Target: Pyocin activator protein PrtN, from Vibrio (possibly one domain of it): MNEQALKKRIVLVTQQYGAEIPVKNICQRYFNCSVKTANERIKARTFALPAFRTTGTNSGDFFVAAEDLAELIETQRANAKAEWEAANSIH
Starting binder, a minibinder: NEEEEERSEEREKRLRQLRWLIRRVISLLIDLARGRGGLSPETRRREERELRALLVSFIRQYRRVVASS

Folding the sequences together gives this model.
Amino acid sequence: MNEQALKKRIVLVTQQYGAEIPVKNICQRYFNCSVKTANERIKARTFALPAFRTTGTNSGDFFVAAEDLAELIETQRANAKAEWEAANSIH
Amino acid sequence: NEEEEERSEEREKRLRQLRWLIRRVISLLIDLARGRGGLSPETRRREERELRALLVSFIRQYRRVVASS
Repeated sequence: MNEQALKKRIVLVTQQYGAEIPVKNICQRYFNCSVKTANERIKARTFALPAFRTTGTNSGDFFVAAEDLAELIETQRANAKAEWEAANSIH
Repeated sequence: NEEEEERSEEREKRLRQLRWLIRRVISLLIDLARGRGGLSPETRRREERELRALLVSFIRQYRRVVASS
């Protein structure tokens, strides 16, 4: 993992979504699912990122940390670039 | 009143966020200037340009929030 690329990604994600990000704001874009499906996955411990509530109860929105989303995105970007480079290698 | 306090708290939260973002971009620019990451000269110039654009954007946003009191 390129540390500087990750730190830059954290800046971009935090600027766009804030430090604590409601899952409802990102579930479609990054996980191609409804908020209902995302909530079900979080409760079942199968969601792709750690999620938490800020209320201390079984109600309220789920959030993810900006740094965790940034790490996911940067990992996906790096993997895609490596695959692209392999497919486009001259030798 | 309570409504004015809520708006003031939200503005202060936004200002803290923008200050944090400004500091992080400055730190990245310093790392880049010290040659961290082993980037080619062209890649380093591109990254520098992008980080400076972010910095300007965050400073403009900060000034706008301060001016909106």

Every structure and every change in binding described here was computed by a model, and none of it was measured.

## L51→Q with Q61→E

The first mutant joined L51→Q and Q61→E, both on the binder's helix 2, and it was far inferior to the parent sequence by the score. L51 had only grazed the target's K8, and Q61 had only grazed its Q15. The model could not place the mutant reliably, so its new contacts are unknown. Such slight contacts do not explain so large a predicted loss, and the two mutations were not separated. The parent sequence was kept.

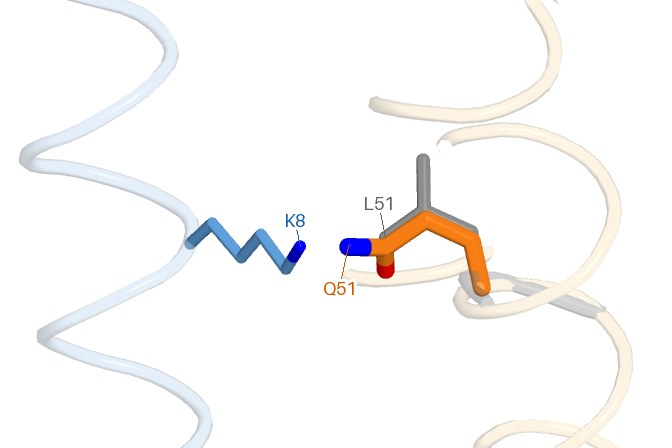
Binder mutation L51→Q beside the target's K8, laid onto the parent pose, with the old side chain gray, the new one orange and the target blue. Here and below, any dashes link polar atoms that lie close in one sampled model; the description keeps to bonds found in a majority of the models.

## W20→F

W20→F, on helix 1 of the binder, was predicted to be harmless, with a score about level with the parent's. W20 had packed against the target's T14, and F20 did the same. Nearby, Q17 gained packing on T14 and V25 gained packing on V11. Probably the smaller aromatic ring was enough to hold this contact. The parent sequence, with W20, stayed in place.

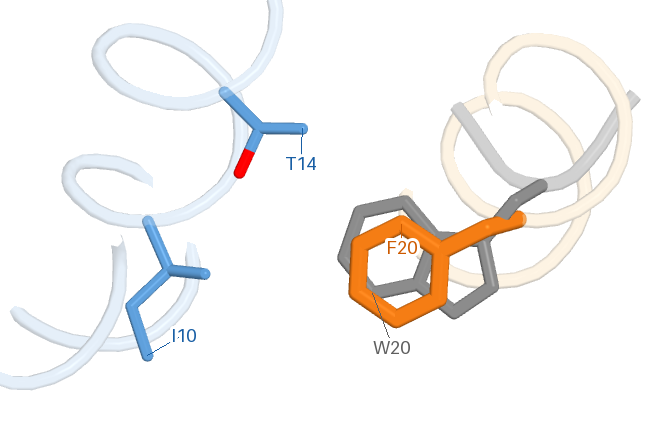
Binder mutation W20→F, with the target's I10 and T14.

## L28→K with D31→E

Two helix 1 mutations, L28→K and D31→E, gave a mutant that was predicted to be strongly harmful. In the parent sequence, L28 packed on the target's K7 and K8, while D31 lightly touched Q4. The mutant had no reliable predicted placement. D31→E preserved the negative charge, whereas L28→K set a positive charge where two target lysines lie, so repulsion is a plausible cause, though the pair was tested only together. Neither mutation was carried forward.

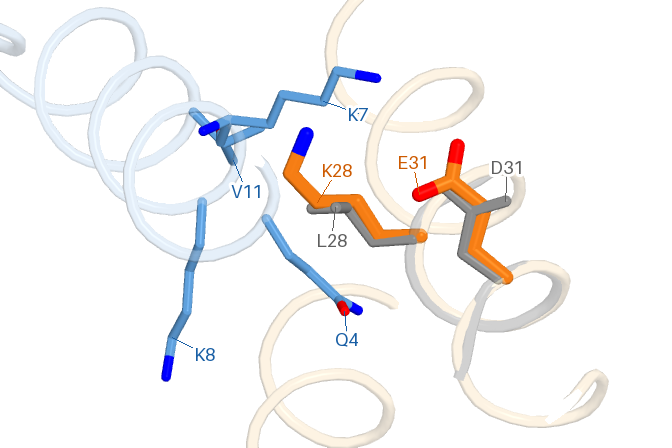
Binder mutations L28→K and D31→E, laid onto the parent pose, with the target's Q4, K7, K8 and V11.

## A53→G with S69→A

A53→G on helix 2 and S69→A in the loop at the chain's end left the score essentially unchanged. Neither residue had a lasting contact with the target before the mutations, and neither had one afterward. Both sites appear to lie outside the working interface, which would account for the result. The parent sequence was retained.

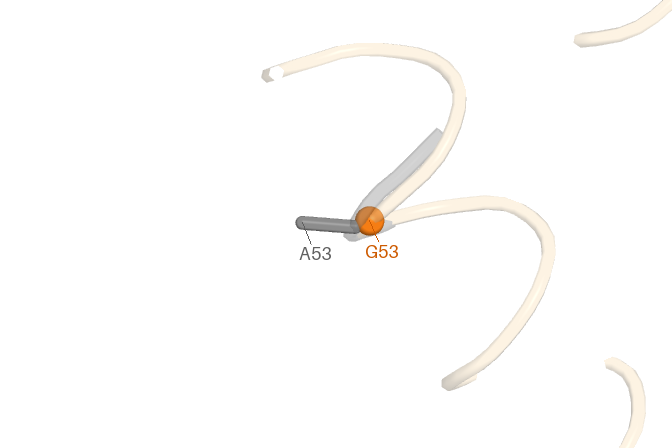
Binder mutation A53→G, with no target residue close enough to be drawn.

## L28→Y with L32→E

Next came L28→Y with L32→E, again on helix 1, and by the score this mutant was far inferior. L28 had packed on the target's K7 and K8, and L32 had made a marginal contact with Q4. No trustworthy pose emerged for the mutant. Tyrosine is bulkier than leucine and carries a polar hydroxyl, so it may have suited the space beside the lysines poorly, but L32→E could equally have contributed. The parent sequence did not change.

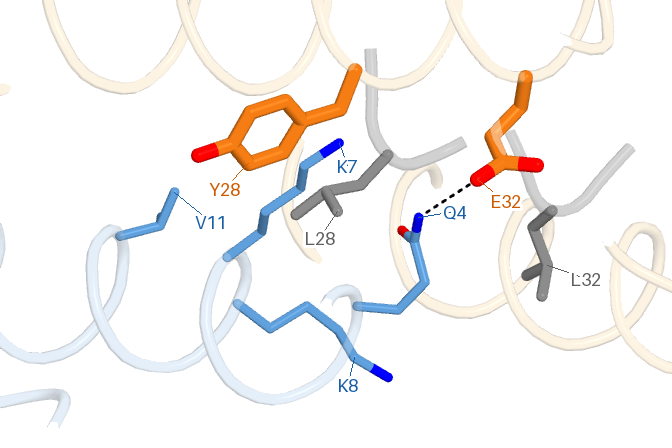
Binder mutations L28→Y and L32→E, with the target's Q4, K7, K8 and V11.

## R24→G with E50→R

R24→G on helix 1 and E50→R on helix 2 together were predicted to be severely harmful. R24 had packed on the target's V11, and E50 had formed a salt bridge with K8. The model gave no dependable pose for the mutant. E50→R reversed the charge facing a target lysine, which probably turned attraction into repulsion, while R24→G removed a whole side chain. Their shares cannot be told apart, and both were dropped.

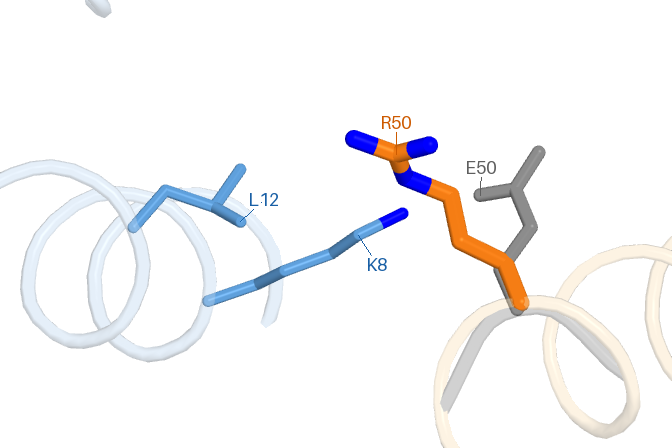
Binder mutation E50→R, laid onto the parent pose, with the target's K8 and L12.

## Q17→M with F58→H

The mutant with Q17→M on helix 1 and F58→H on helix 2 was inferior by the score, a plain loss but not among the largest. M17 packed on the target's T14, where Q17 had only brushed T14 and G18. F58 had packed on V11 and Q15; H58 kept Q15, adding a hydrogen bond to it, but lost V11. Histidine is more polar than phenylalanine and may suit the greasy V11 less well. The parent sequence remained.

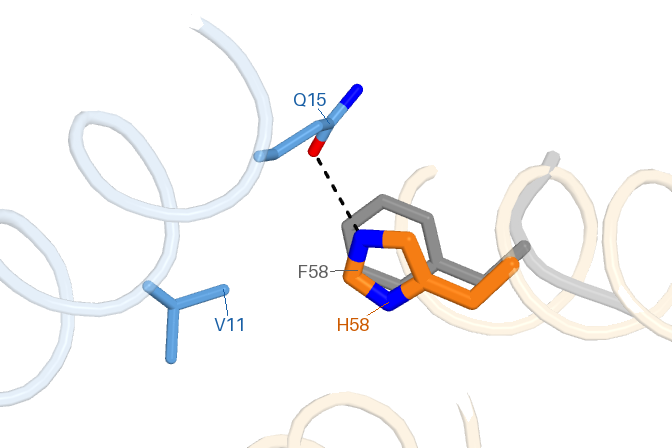
Binder mutation F58→H, with the target's V11 and Q15.

## R24→M with R44→A

R24→M on helix 1, paired with R44→A on helix 2, was predicted to be helpful, and this mutant became the parent sequence. M24 kept R24's packing on the target's V11 and added packing on K7. Residue 44 touched nothing on the target in either form. Elsewhere, Q17 gained packing on T14, and D31 and R36 gained salt bridges with K7 and E3 of the target. Methionine is uncharged and hydrophobic, so it may suit V11 and a neighboring lysine better than arginine, although R44→A was never tested alone.

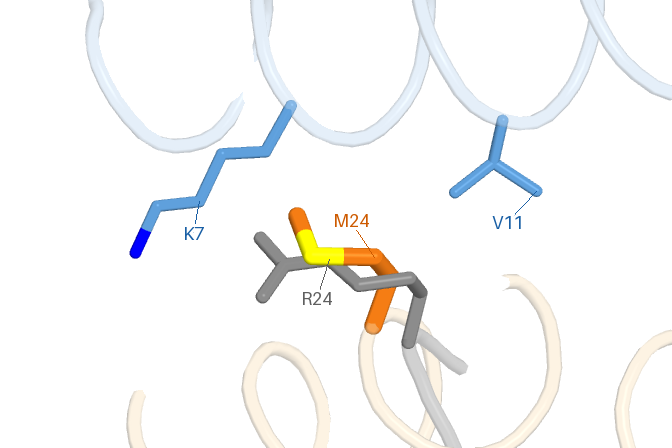
Binder mutation R24→M, with the target's K7 and V11.

## V25→I with L54→Q

With V25→I on helix 1 and L54→Q on helix 2, the mutant fell far below its parent in the score. V25 had packed on the target's V11, and L54 on its L12. The mutant's pose could not be trusted. V25→I is a mild change between hydrophobic side chains, whereas L54→Q put a polar group opposite a leucine, so the second looks the likelier culprit, without proof. Both were discarded.

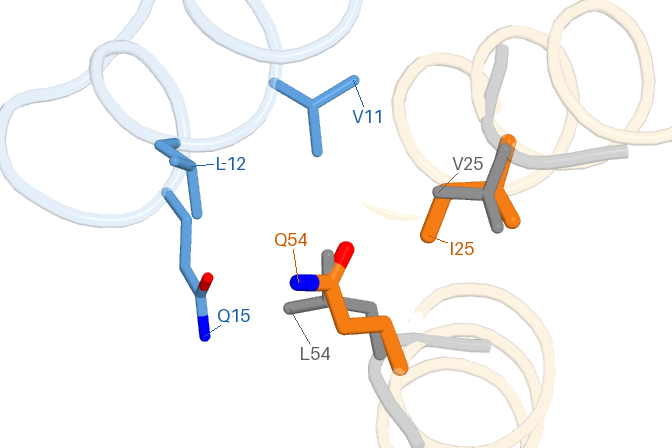
Binder mutations L54→Q and V25→I, with the target's V11, L12 and Q15.

## A53→G

A53→G, now made alone on the newer parent sequence, was again predicted to be harmless. This helix 2 position had no lasting contact with the target as alanine or as glycine. A salt bridge between the binder's K13 and the target's E20 appeared elsewhere, without any clear change in the score. The result fits a position away from the interface. Alanine was kept.

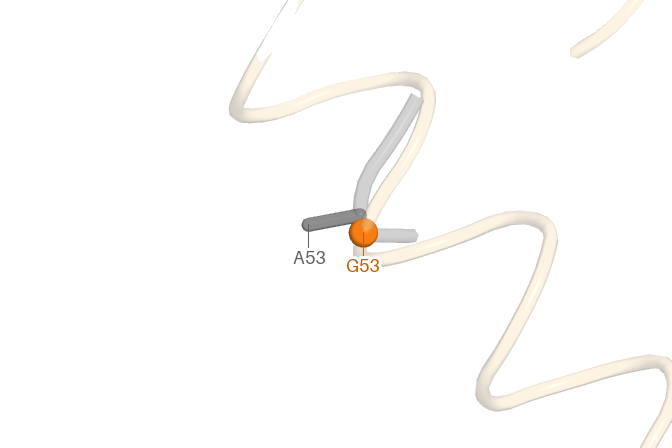
Binder mutation A53→G, with no target residue near enough to be drawn.

## D31→Y with F58→M

D31→Y on helix 1 and F58→M on helix 2 made a mutant that was inferior to the parent sequence. D31 had formed a salt bridge with the target's K7; Y31 packed on Q4 instead. F58 had packed on V11 and Q15, and M58 held only Q15. W20's packing on T14 and R36's salt bridge with E3 also disappeared. Loss of the negative charge near K7 may have contributed, but the mutations were not separated. The parent sequence was unchanged.

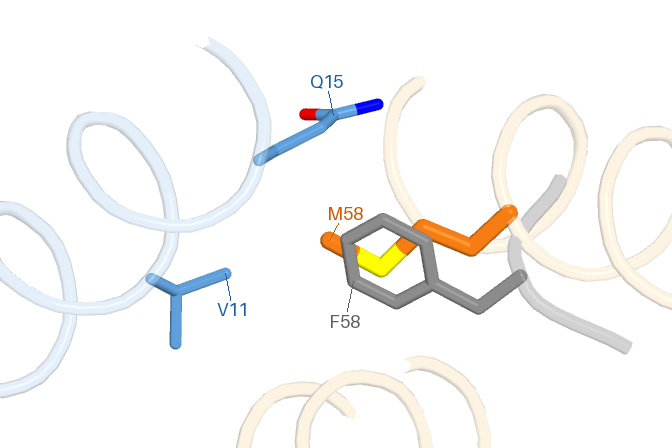
Binder mutation F58→M, with the target's V11 and Q15.

## Q17→S with E50→S

Two serines, Q17→S on helix 1 and E50→S on helix 2, were together predicted to be very harmful. Q17 had packed on the target's T14, but S17 had no lasting contact. E50's salt bridge with K8 gave way to a hydrogen bond from S50. L51 gained packing on K8, and R36 lost its salt bridge with E3. Serine has no charge to pair with the lysine, a likely part of the loss, though Q17→S may have added to it. Neither serine was kept.

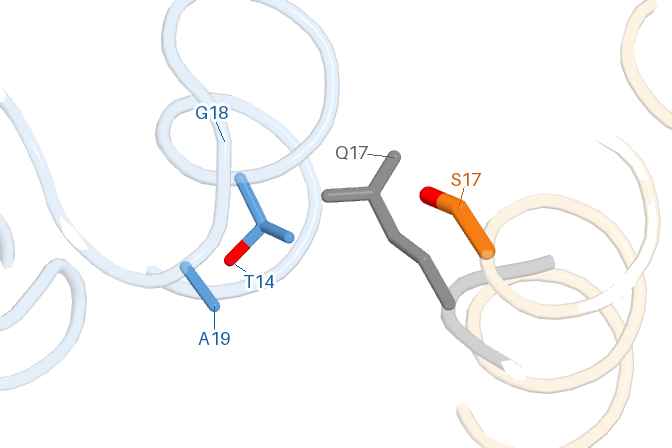
Binder mutation Q17→S, with the target's T14, G18 and A19.

## Q17→R with S27→R

A pair of arginines on helix 1, Q17→R and S27→R, gave a mutant that was inferior by the score. R17 kept the packing on the target's T14 and added G18, so its own contacts do not explain the decline. S27 had just touched K7, and R27 had no lasting contact. M24 lost its packing on K7, and R36 its salt bridge with E3. An added positive charge near K7 may have been unfavorable. The parent sequence stayed.

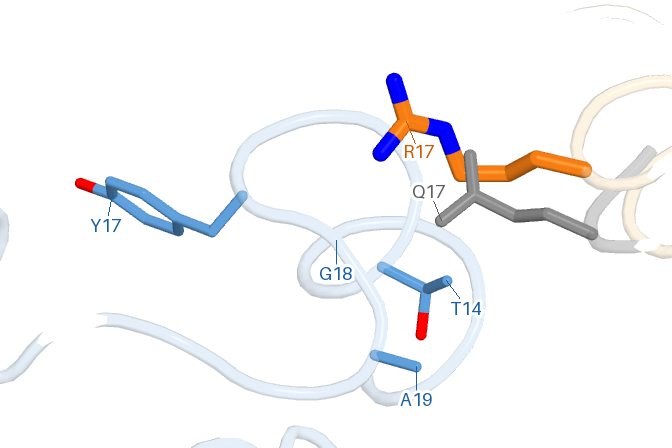
Binder mutation Q17→R, with the target's T14, Y17, G18 and A19.

## S27→A with E47→Q

S27→A on helix 1 with E47→Q on helix 2 proved far inferior by the score. S27 had made only a faint contact with the target's K7, while E47 both packed on K8 and formed a salt bridge with it. The model offered no reliable pose for the mutant. Glutamine is close to glutamate in size but lacks its charge, so the lost attraction to K8 is a reasonable suspect, with S27→A not excluded. Both were rejected.

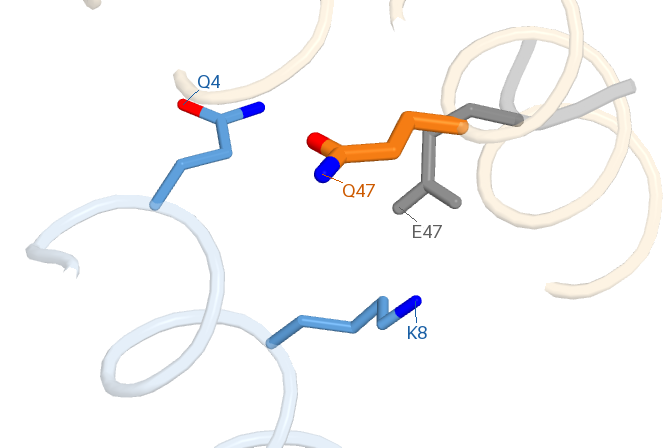
Binder mutation E47→Q, with the target's Q4 and K8.

## L28→Q with E47→G

L28→Q on helix 1 and E47→G on helix 2 were combined, and a large loss was predicted. L28 had packed on the target's Q4, K7 and K8; E47 had packed on K8 and paired with its charge. No confident arrangement of the mutant was found. It gave up a hydrophobic side chain at one site and a negative charge at the other, and either change could have hurt. The parent sequence was kept.

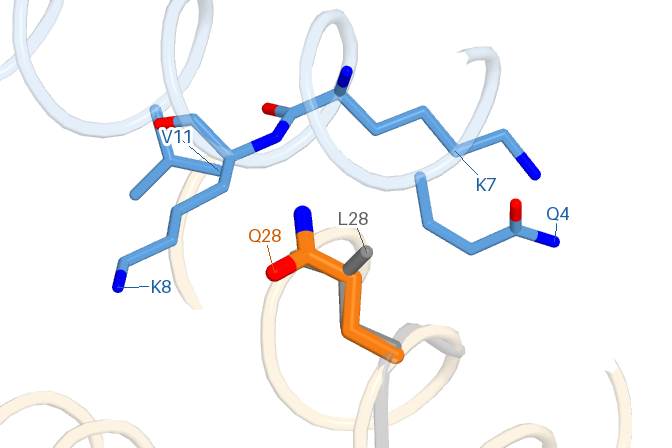
Binder mutation L28→Q, laid onto the parent pose, with the target's Q4, K7, K8 and V11.

## W20→F on the newer parent

W20→F returned, this time alongside M24 and A44, and was far superior by the score; F20 was carried into the parent sequence. W20 had packed on the target's I10 and T14, while F20 was modelled packing on I10 only. M24 gained I10, S27 a hydrogen bond to K7, and D31 packing on Q4, but L54 lost L12. The same mutation had made little difference in the starting sequence, so its benefit seems to depend on its surroundings. The contacts do not fully explain the size of the gain.

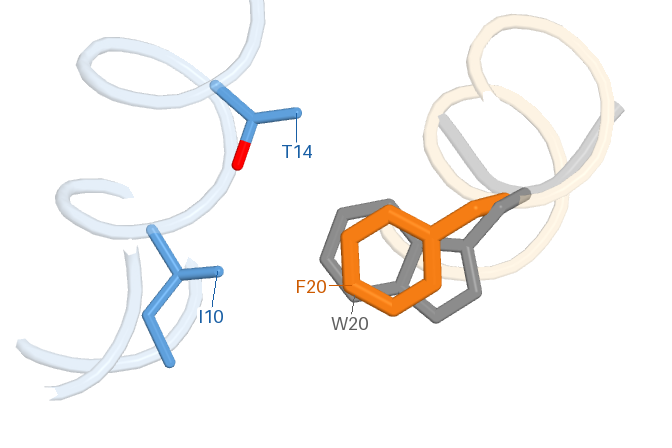
Binder mutation W20→F, with the target's I10 and T14.

## S8→R

S8→R, near the start of helix 1, was predicted to be neutral. Neither serine nor arginine had a lasting contact with the target here. The added positive charge seems to have been too remote from the interface to matter. S8 was retained.

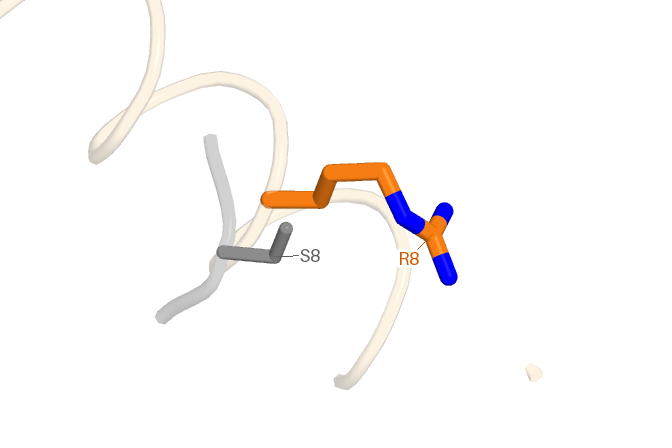
Binder mutation S8→R, with no target residue close enough to be drawn.

## S27→Q with L39→Y

S27→Q on helix 1 and L39→Y in the loop between the helices gave a mutant that was superior by the score, and both entered the parent sequence. S27 lost its hydrogen bond to the target's K7, and Q27 had no lasting contact. L39 had not engaged the target, but Y39 packed on Q4. The backbones of L28 and G37 gained hydrogen bonds to Q4 and N2, and L54 regained L12, while D31 lost Q4. The larger tyrosine probably helped by reaching the target, though the pair was not split.

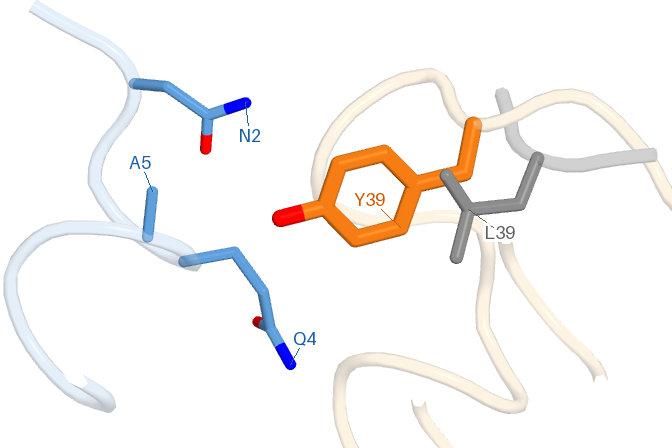
Binder mutation L39→Y, with the target's N2, Q4 and A5.

## L21→Y with G37→E

L21→Y on helix 1 and G37→E in the loop were together predicted to be severely harmful. L21 had packed on the target's V11, T14 and Q15; Y21 lost V11. G37's backbone hydrogen bond to N2 was replaced by E37 packing on Q4. Y39 gained packing and a hydrogen bond at N2, but F20 lost T14, M24 lost K7 and V25 lost V11. The binder's R46 also came near the target's K81, which has the same charge. Tyrosine's polar hydroxyl may suit V11 poorly, but the mutations cannot be judged separately. The parent sequence stood.

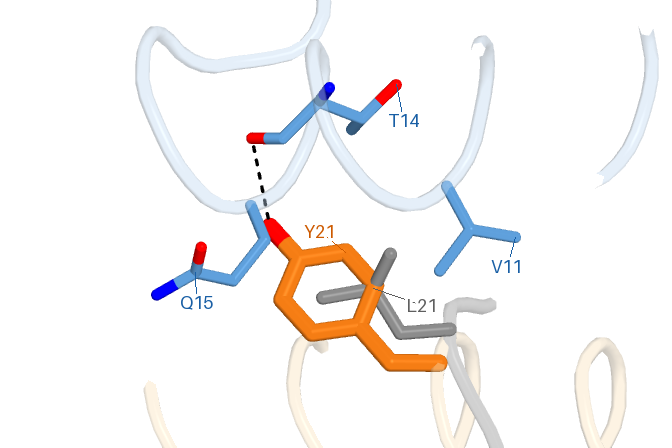
Binder mutation L21→Y, with the target's V11, T14 and Q15.

The overall best design carried W20→F, R24→M, S27→Q, L39→Y and R44→A, and was far superior to the starting sequence by the score: NEEEEERSEEREKRLRQLRFLIRMVIQLLIDLARGRGGYSPETARREERELRALLVSFIRQYRRVVASS

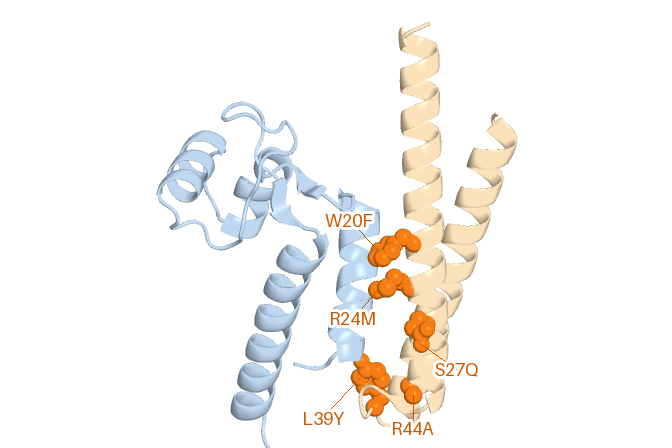
The whole final complex, with the target pale blue, the binder pale orange and the side chains that differ from the start as orange spheres.

## What this target wants from a binder

The predictions favor a hydrophobic face on helix 1. F20, L21, M24 and V25 meet the target's V11, T14 and, through L21, Q15. Phenylalanine at 20 was never worse than tryptophan, and its advantage appeared only after other changes. Methionine at 24 did well, though R44→A came with it. From helix 2, F58 adds packing on V11 and Q15; histidine and methionine there both lost V11 in inferior mutants, each with a second mutation.

L28 sits against Q4, K7 and K8, where a medium-sized hydrophobic side chain is favored. Lysine, tyrosine and glutamine all appeared in far inferior mutants, but never alone. L54 is best left hydrophobic opposite L12, with some doubt, since one improved model lacked that contact.

K8 calls for negative charge. E47 and E50 supply it, and every mutant that removed either was far inferior, always with a partner mutation. In the loop, Y39 on Q4 and the backbone of G37 at N2 look useful, though neither was isolated.

The predictions advise against positive charge facing K7 and K8, and against polar replacements in the hydrophobic face. Positions 8 and 53 tolerated change and seem free for other purposes.